The target is a type II toxin-antitoxin system RelE/ParE family toxin from Brevundimonas.

Target sequence: MRIRLSPDAIQDRRRVIAFLQNVNPNAARRASQTIIGAIAQLAQTPLMGIDLDGLRHLYIRFGDSGYVVQYRVDADTVFVARIFHAREER

Starting binder sequence: MSKELEKEVKKKVRKAKKEAKGKGPAAQLIIVFDIANEFNVPSSIVAKFPGMSKEEAREGLKEMWRRSQ

This is the structural model for those sequences.
Amino acid sequence: MRIRLSPDAIQDRRRVIAFLQNVNPNAARRASQTIIGAIAQLAQTPLMGIDLDGLRHLYIRFGDSGYVVQYRVDADTVFVARIFHAREER
Amino acid sequence: MSKELEKEVKKKVRKAKKEAKGKGPAAQLIIVFDIANEFNVPSSIVAKFPGMSKEEAREGLKEMWRRSQ
Repeated sequence: MRIRLSPDAIQDRRRVIAFLQNVNPNAARRASQTIIGAIAQLAQTPLMGIDLDGLRHLYIRFGDSGYVVQYRVDADTVFVARIFHAREER
Repeated sequence: MSKELEKEVKKKVRKAKKEAKGKGPAAQLIIVFDIANEFNVPSSIVAKFPGMSKEEAREGLKEMWRRSQ
């Protein structure tokens, strides 16, 4: 399947990586690779994320935190709508 | 999903739910995500084993969004 990122998702990806770049450049590089790889994997396993009324959410664990990719699946395309940093604790 | 895989996934969900007893909706949703990744099974399927409703999953996502702000 094809992968397409919305303009918002492209900006989201840059923003979450830029935050890490300022404090830990090595972590920023690893997070970028992890996010790119996880999104690319959706071409093979588009149904991995949890489906909430047609909007799917893929969680990408990174250390003690993670990222959520919000996306939709059409016939031949995965459309990534948003990417945000996610925390499970306070 | 095979019967053997389903049994292993259910076992893991039960154990993780016990360990996360009393934790909020974000923690409950992350259990589903982690087990789905471990077994390479769609998260919506894994969510059914603990009986997670769509409303519970949405609340978990809202909490994760709130904490990321």

All the structures here are computed, as are the binding outcomes judged from their interfaces; nothing is measured.

## Round 1: Pro42 and Arg58

In our computational screen, mutating the binder's Pro42 to Val and Arg58 to Asn is predicted to weaken binding sharply. Pro42, in a loop, only grazes the target's Leu47 and Met48, while Arg58 on helix 4 forms a salt bridge with target Asp53. Neutral Asn cannot keep that charge pairing, but the variant has no reliable pose, and either mutation could be responsible.

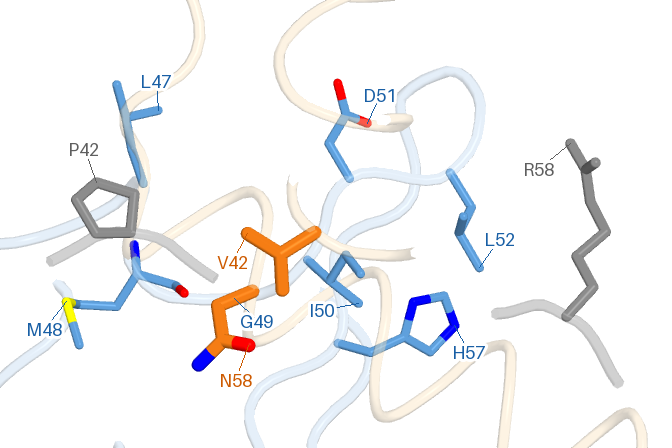
Pro42 to Val and Arg58 to Asn laid onto the earlier pose near target Leu47, Met48 and Leu52, with old side chains gray, new ones orange and target residues blue. Here and below, any dashes link polar atoms that lie close in one sampled model; some don't hold up in repeat predictions, and the text doesn't count them.

## Round 2: Ala36 and Trp65

With Ala36 to Asp and Trp65 to His, the binder is expected to associate far less readily than the current lead, still the starting design. Ala36 on helix 2 brushes target Met48, and Trp65 on helix 4 rests against target Phe84. No convincing complex emerges, perhaps because a charge arrives beside methionine, or because His offers less nonpolar surface.

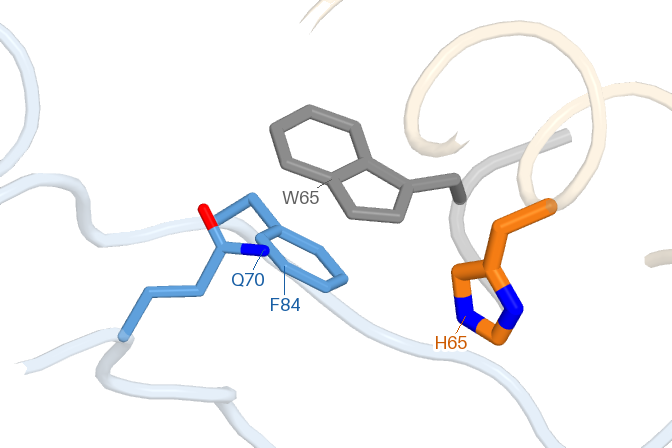
Trp65 to His laid onto the earlier pose, beside target Gln70 and Phe84.

## Round 3: Ala26 and Asn40

Ala26 to Met with Asn40 to Asp is predicted to be strongly unfavorable for binding. Both sites are peripheral: Ala26 on helix 2 skims target Arg87 and Glu88, and Asn40, in a loop, skims target Met48. The variant cannot be placed with confidence, and such light contacts do not explain why.

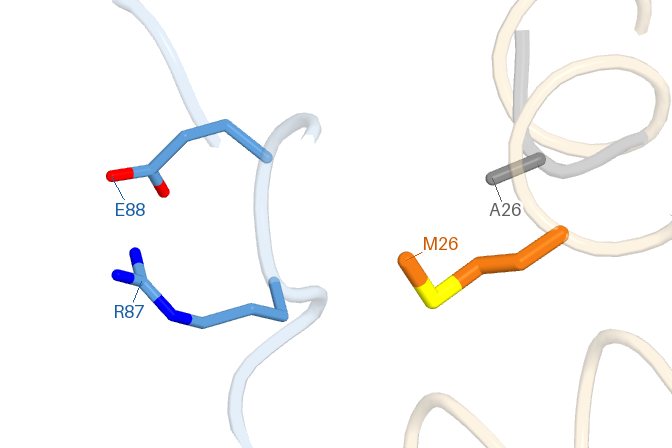
Ala26 to Met, near target Arg87 and Glu88.

## Round 4: Ile30 and Ser68

With Ile30 to Lys and Ser68 to His, the modelled complex seems much more loosely bound. Ile30 on helix 2 lies against target Tyr59 and Glu88; Ser68 on helix 4 touches target His85 and hydrogen-bonds to its backbone. Added charge at one site or bulk at the other could interfere, though the pose is too uncertain to tell.

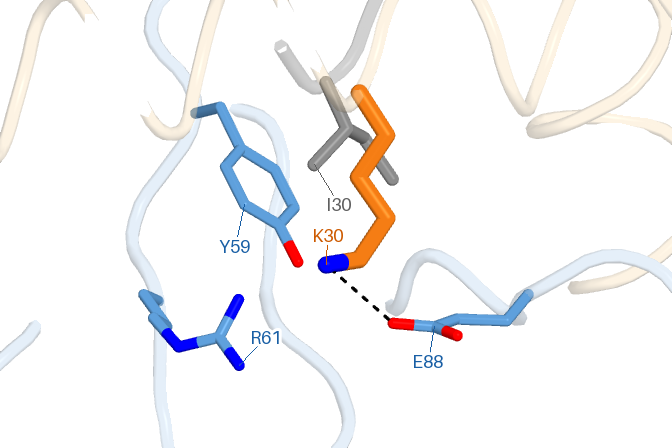
Ile30 to Lys, with target Tyr59, Arg61 and Glu88.

## Round 5: Met64

Met64 to Ala is predicted to weaken binding severely, leaving no dependable pose. In the current lead, Met64 reaches from helix 4 to the target's Tyr59 and Ala86, spanning a strand and a loop. A methyl group cannot cover that distance, so I infer that this nonpolar packing is needed.

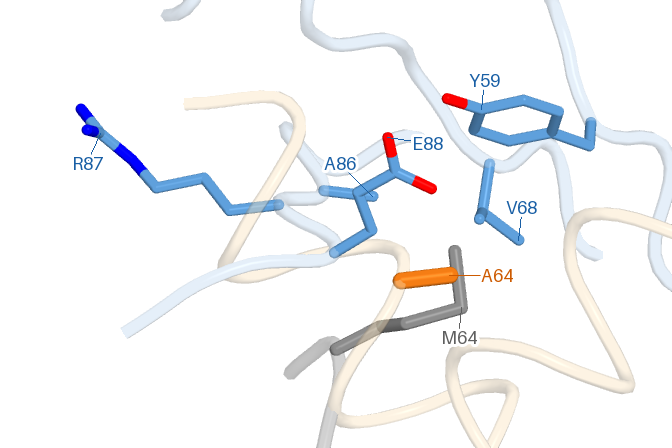
Met64 to Ala laid onto the earlier pose, among target Tyr59, Val68 and Ala86.

## Round 6: Phe33 and Leu61

The variant with Phe33 to Leu and Leu61 to Gln is expected to associate much less readily than the current lead. Phe33 on helix 2 covers target Ile50 and Tyr59, and Leu61 on helix 4 meets target His57. One hydrophobic contact residue shrinks and another turns polar; without a credible pose, their effects cannot be separated.

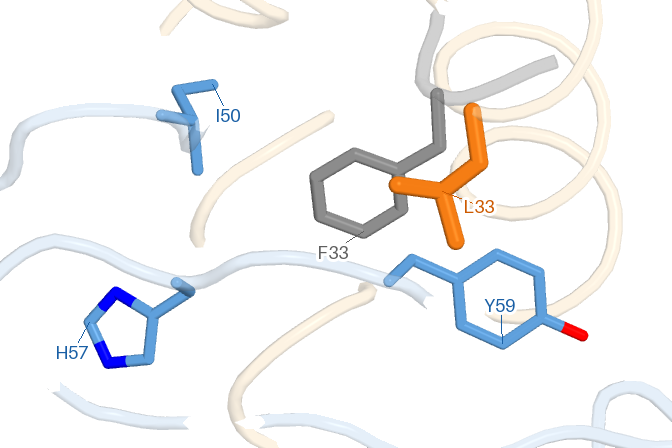
Phe33 to Leu laid onto the earlier pose, beside target Ile50, His57 and Tyr59.

## Round 7: Asp34 and Ala47

Asp34 to Lys with Ala47 to Lys is unfavorable for predicted binding. Asp34 on helix 2 forms a salt bridge with target Arg61, whereas Ala47 on helix 3 hardly reaches target Ile50. Turning that attraction into repulsion is a plausible cause, but the new pose is unreliable and neither mutation is tested alone.

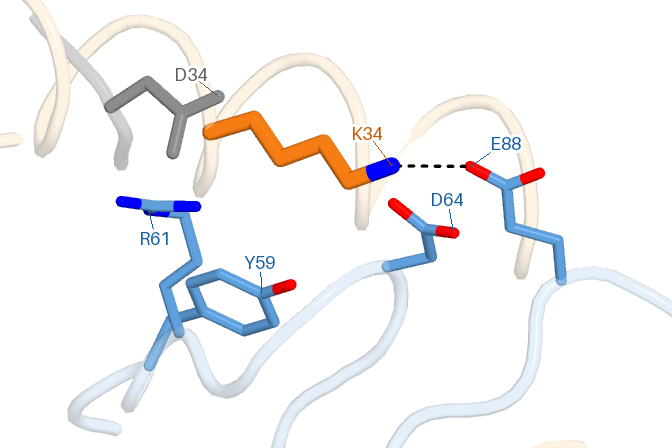
Asp34 to Lys, with target Tyr59, Arg61, Asp64 and Glu88.

## Round 8: Asn40 and Lys54

With Asn40 to Glu and Lys54 to Arg, the computed complex seems more loosely bound, and its arrangement is uncertain. Lys54 on helix 4 leans on target Leu52 and pairs with target Asp53. Arg keeps the charge, and Asn40 is only marginally in contact, so the contacts offer no clear explanation.

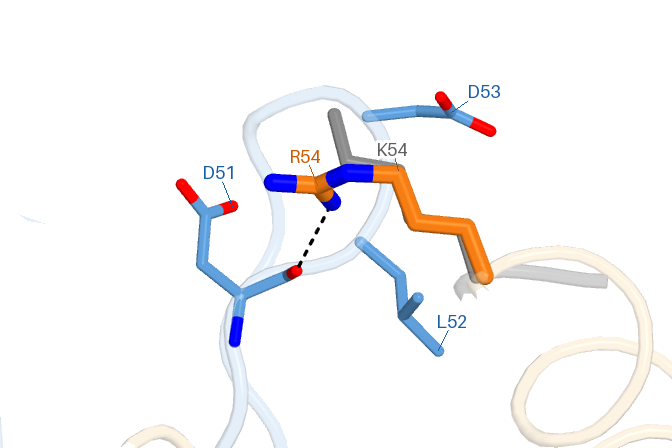
Lys54 to Arg, beside target Asp51, Leu52 and Asp53.

## Round 9: Ile30

Our screen predicts that Ile30 to Gln weakens binding, with no well-defined pose. Gln puts a flexible, polar side chain where Ile presents branched hydrocarbon to target Tyr59. This suggests a preference for nonpolar packing here, which would also fit the Lys variant.

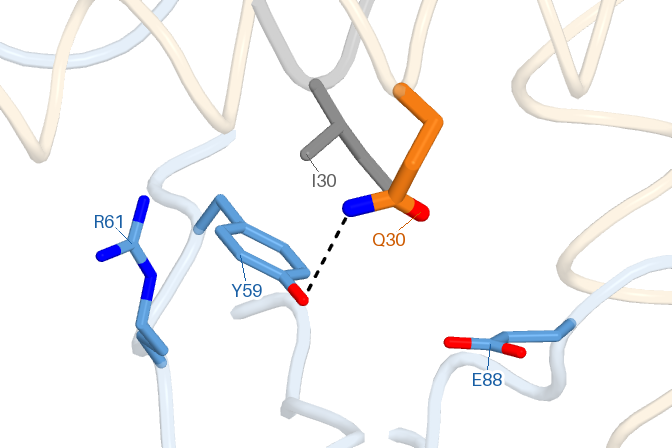
Ile30 to Gln, with target Tyr59, Arg61 and Glu88.

## Round 10: Ile30

The Ile30 to Tyr variant is expected to associate less readily than the current lead. A ring might seem a natural partner for target Tyr59, yet no trustworthy complex forms. Lys, Gln and Tyr are all longer and more polar than Ile, so the site probably prefers something compact and hydrophobic.

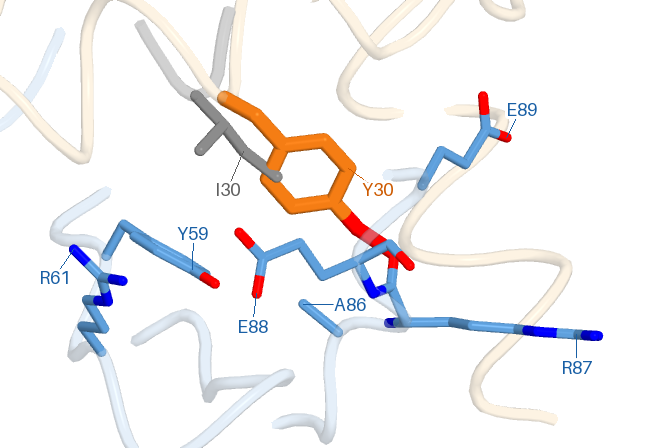
Ile30 to Tyr, near target Tyr59, Arg61 and Ala86 through Glu89.

## Round 11: Asn40 and Pro42

Asn40 to Arg with Pro42 to Phe is predicted to be highly unfavorable for binding. Two loop residues that scarcely meet target Met48 become bulky, and the pose is left unresolved. Both Pro42 replacements fare badly, perhaps because proline shapes the loop, though each comes with a second mutation.

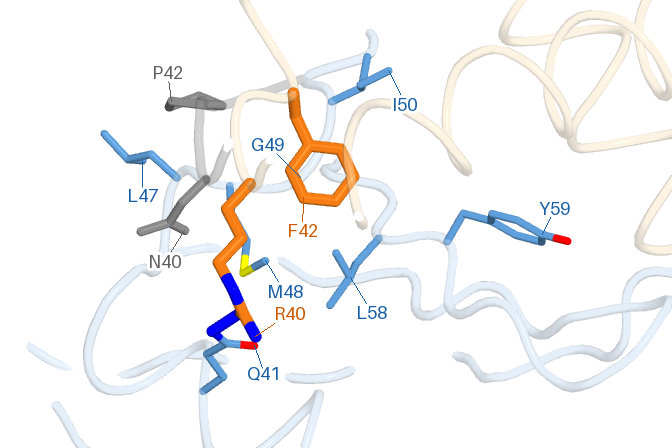
Asn40 to Arg and Pro42 to Phe, near target Leu47, Met48, Ile50 and Tyr59.

## Round 12: Ala36 and Ser68

With Ala36 to Leu and Ser68 to Ala, the modelled complex seems less tightly bound. Leu adds bulk beside target Met48, and Ala removes the hydroxyl available to the backbone of target His85. With no firm pose, I cannot assign the loss to either.

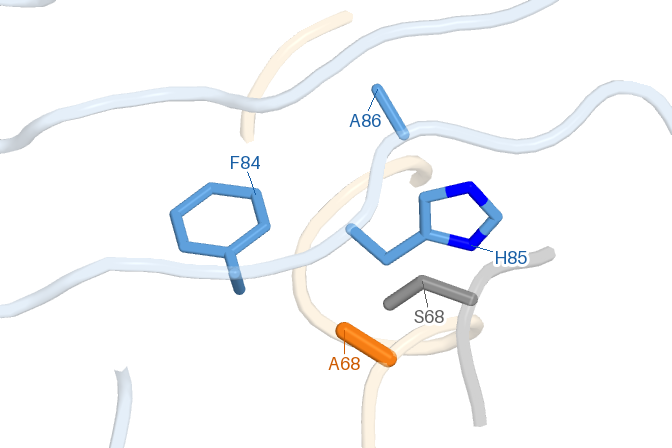
Ser68 to Ala, beside target Phe84, His85 and Ala86.

## Round 13: Leu61

Leu61 to Ile is predicted to strengthen binding greatly, and this variant becomes the current lead. Ile sits against target His57 just as Leu does, so the local contact does not explain the gain.

Elsewhere, binder Gly24 gains a backbone hydrogen bond to target Glu89, and Pro42 closes onto target Met48. Ser68 gains contact with target Phe84 while losing its hydrogen bond to His85, which therefore looks dispensable. Branching nearer the backbone may subtly reseat helix 4.

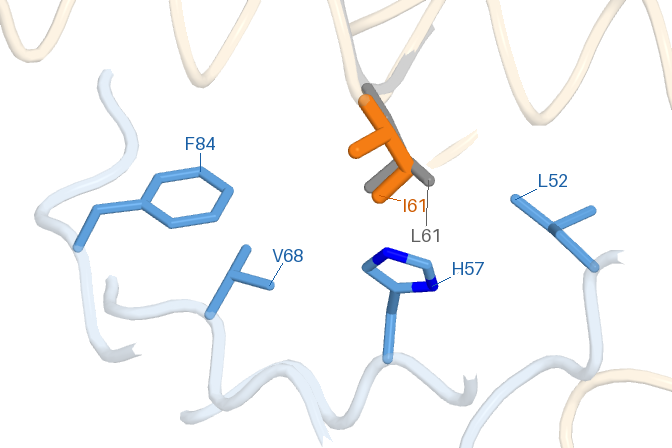
Leu61 to Ile, among target Leu52, His57, Val68 and Phe84.

## Round 14: Phe33 and Arg67

With Phe33 to Tyr and Arg67 to Lys, the binder is expected to associate far less readily than the current lead. Tyr33 keeps the packing on target Ile50 and Tyr59 and adds a hydrogen bond to the His57 backbone. On helix 4, Lys67 trades arginine's hydrogen bonds to the backbone of target Arg87 and Glu88 for a salt bridge with Glu89.

Binder Ala47 gains contact with target Ile50, but three hydrogen bonds to the target backbone disappear: Gly24 to Glu89, Asn37 to Tyr59 and Ser44 to Asp51. The new contacts may come at the expense of the wider fit.

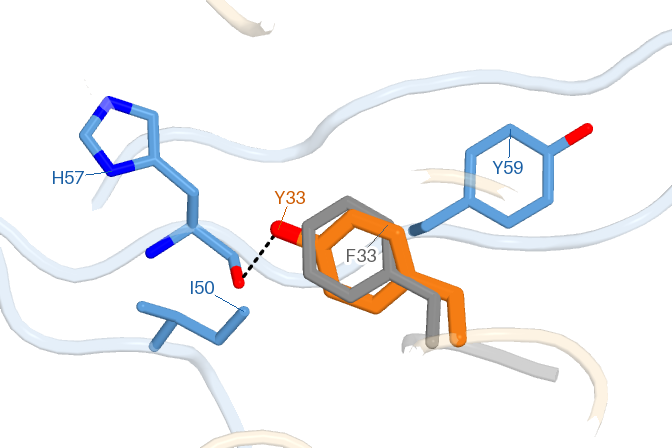
Phe33 to Tyr, with target Ile50, His57 and Tyr59.

## Round 15: Trp65

Trp65 to Lys is strongly unfavorable for predicted binding. Lys still touches target Phe84, but a thin, charged chain is probably a poor substitute for the broad indole, in keeping with the His variant. Binder Arg67 gains a salt bridge with target Glu89, while Pro42 loses its packing on target Met48 and Lys54 its salt bridge with target Asp53.

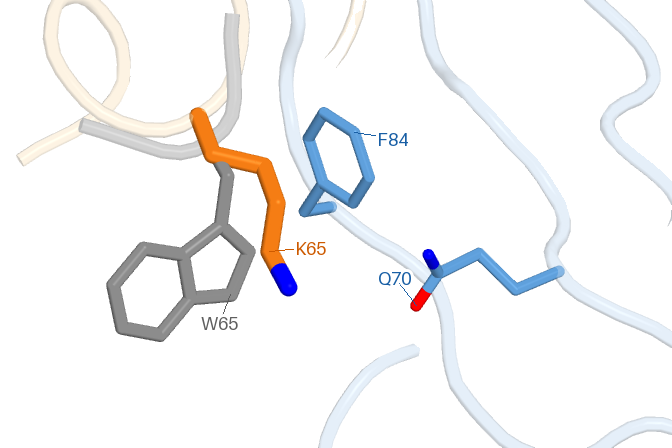
Trp65 to Lys, beside target Gln70 and Phe84.

## Round 16: Glu63

With Glu63 to Pro, the computed complex seems far more loosely bound, with no reliable pose. Glu63 lies near target Glu89, so removing its charge might relieve repulsion. Proline, however, lacks the amide hydrogen a helix needs, and probably distorts helix 4 right beside Met64 and Trp65.

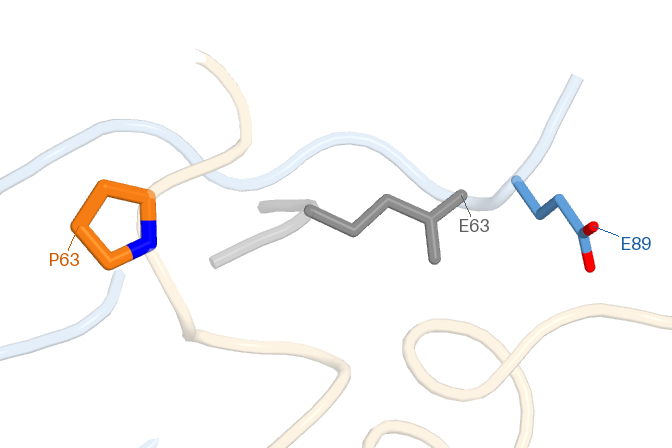
Glu63 to Pro laid onto the earlier pose, near target Glu89.

## Round 17: Ser43 and Ser44

In the screen, Ser43 to Tyr with Ser44 to Asp is predicted to strengthen binding substantially, and both carry forward in the current lead. On helix 3, Ser43 touches target Ile50 and makes two hydrogen bonds to the Met48 backbone. Tyr keeps the backbone-to-backbone one, spreads across target Met48, Gly49, Ile50, Leu58 and Tyr59, and hydrogen-bonds to the Tyr59 backbone.

Asp44 retains serine's hydrogen bond to the backbone of target Asp51, adding contact with Ile50 and a salt bridge with Arg56. Binder Lys54 exchanges its Asp53 salt bridge for a hydrogen bond to the Asp51 backbone, Ile61 reaches target Leu52, and Pro42 loses its packing on Met48. Filling a largely nonpolar patch and pairing a charge could both contribute.

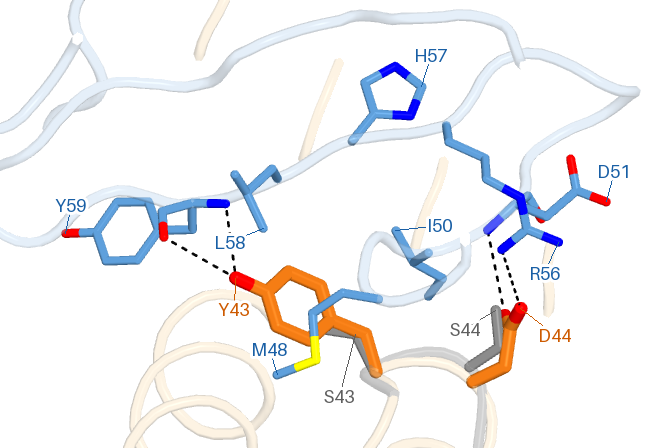
Ser43 to Tyr and Ser44 to Asp, with target Met48, Ile50, Asp51, Arg56, Leu58 and Tyr59.

## Round 18: Phe33 and Arg67

The variant with Phe33 to Met and Arg67 to Lys is expected to associate more readily than the current lead, and replaces it. Met33 gives up target Ile50 but keeps Tyr59. Arg67 by now only skims the target's Arg87 to Glu89 loop, whereas Lys contacts Arg87 and Glu89, hydrogen-bonds to the Glu88 backbone and forms a salt bridge with Glu89.

Helix 2 also gains packing: Ala27 on target Glu88, Ile30 on Ala86 and Asp34 on Tyr59. Flexible Met may fit better now that Tyr43 covers Ile50. Lys67 also appears in the poorer variant of round 14, so context seems to matter, and neither mutation earns sole credit.

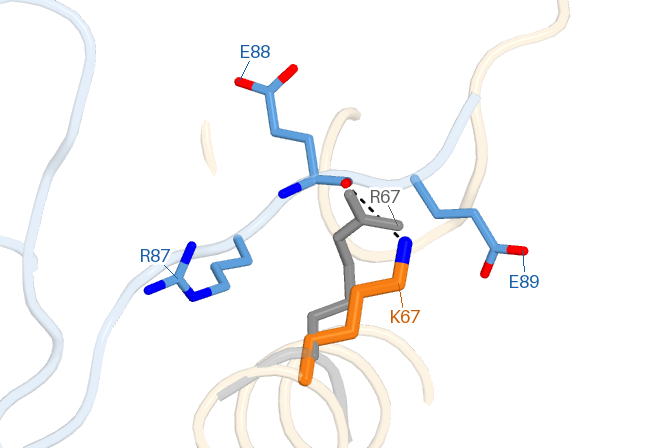
Arg67 to Lys, against target Arg87, Glu88 and Glu89.

## Round 19: Ala26 and Ala47

Ala26 to Arg with Ala47 to Asp is predicted to be very unfavorable for binding, and the pose becomes uncertain. Ala26 now sits against target Glu88, while Ala47 lies at the edge of target Ile50. Arg could in principle pair with Glu88, but may be too large, and Asp brings charge to a hydrophobic neighbor. Either could be the cause.

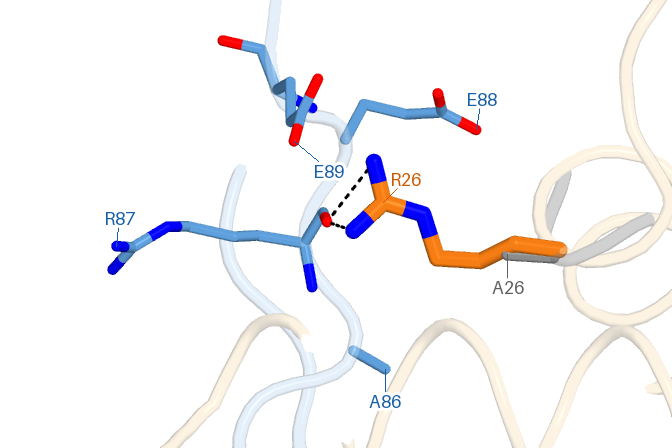
Ala26 to Arg, near target Ala86, Arg87, Glu88 and Glu89.

## What the target wants

The best design is that of round 18, carrying Phe33 to Met, Ser43 to Tyr, Ser44 to Asp, Leu61 to Ile and Arg67 to Lys. Its interface is confidently modelled, and it is predicted to bind far better than the start.

Final binder sequence: MSKELEKEVKKKVRKAKKEAKGKGPAAQLIIVMDIANEFNVPYDIVAKFPGMSKEEAREGIKEMWRKSQ

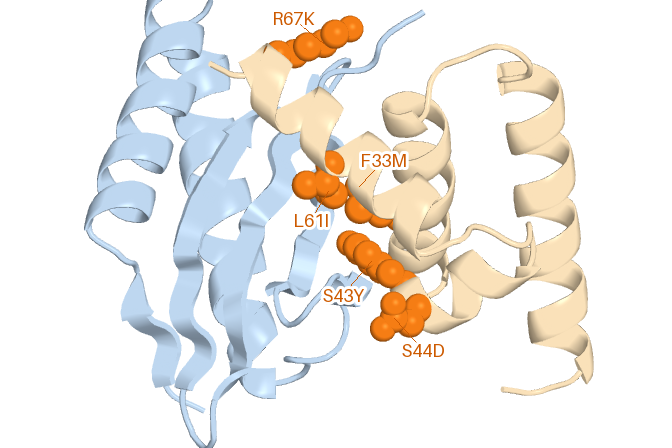
The final complex, with the target pale blue, the binder pale orange and side chains that differ from the start as orange spheres.

The predictions favor hydrophobic coverage of the target's strands: compact Ile30 and flexible Met33 on Tyr59, Ile61 on Leu52 and His57, long Met64 on Phe84 and Ala86, and broad Trp65 on Arg82 and Phe84. Single mutations support the choices at binder positions 30, 61, 64 and 65. Tyr43, introduced together with Asp44, extends that coverage to target Met48 through Ile50.

Around this core, the favored design pairs binder Asp34 with target Arg61, Asp44 with Arg56, Arg58 with Asp53 and Lys67 with Glu89, although no round isolates these bridges. Binder Asn37, Tyr43, Asp44 and Lys54 also hydrogen-bond to the target backbone.

The predictions argue against longer, polar side chains at binder position 30, trimming Met64, replacing Trp65 with Lys, and proline within helix 4. On weaker evidence from paired mutations, they also favor keeping Ala26, Ala36 and Ala47 small and leaving Asn40 and Pro42 alone.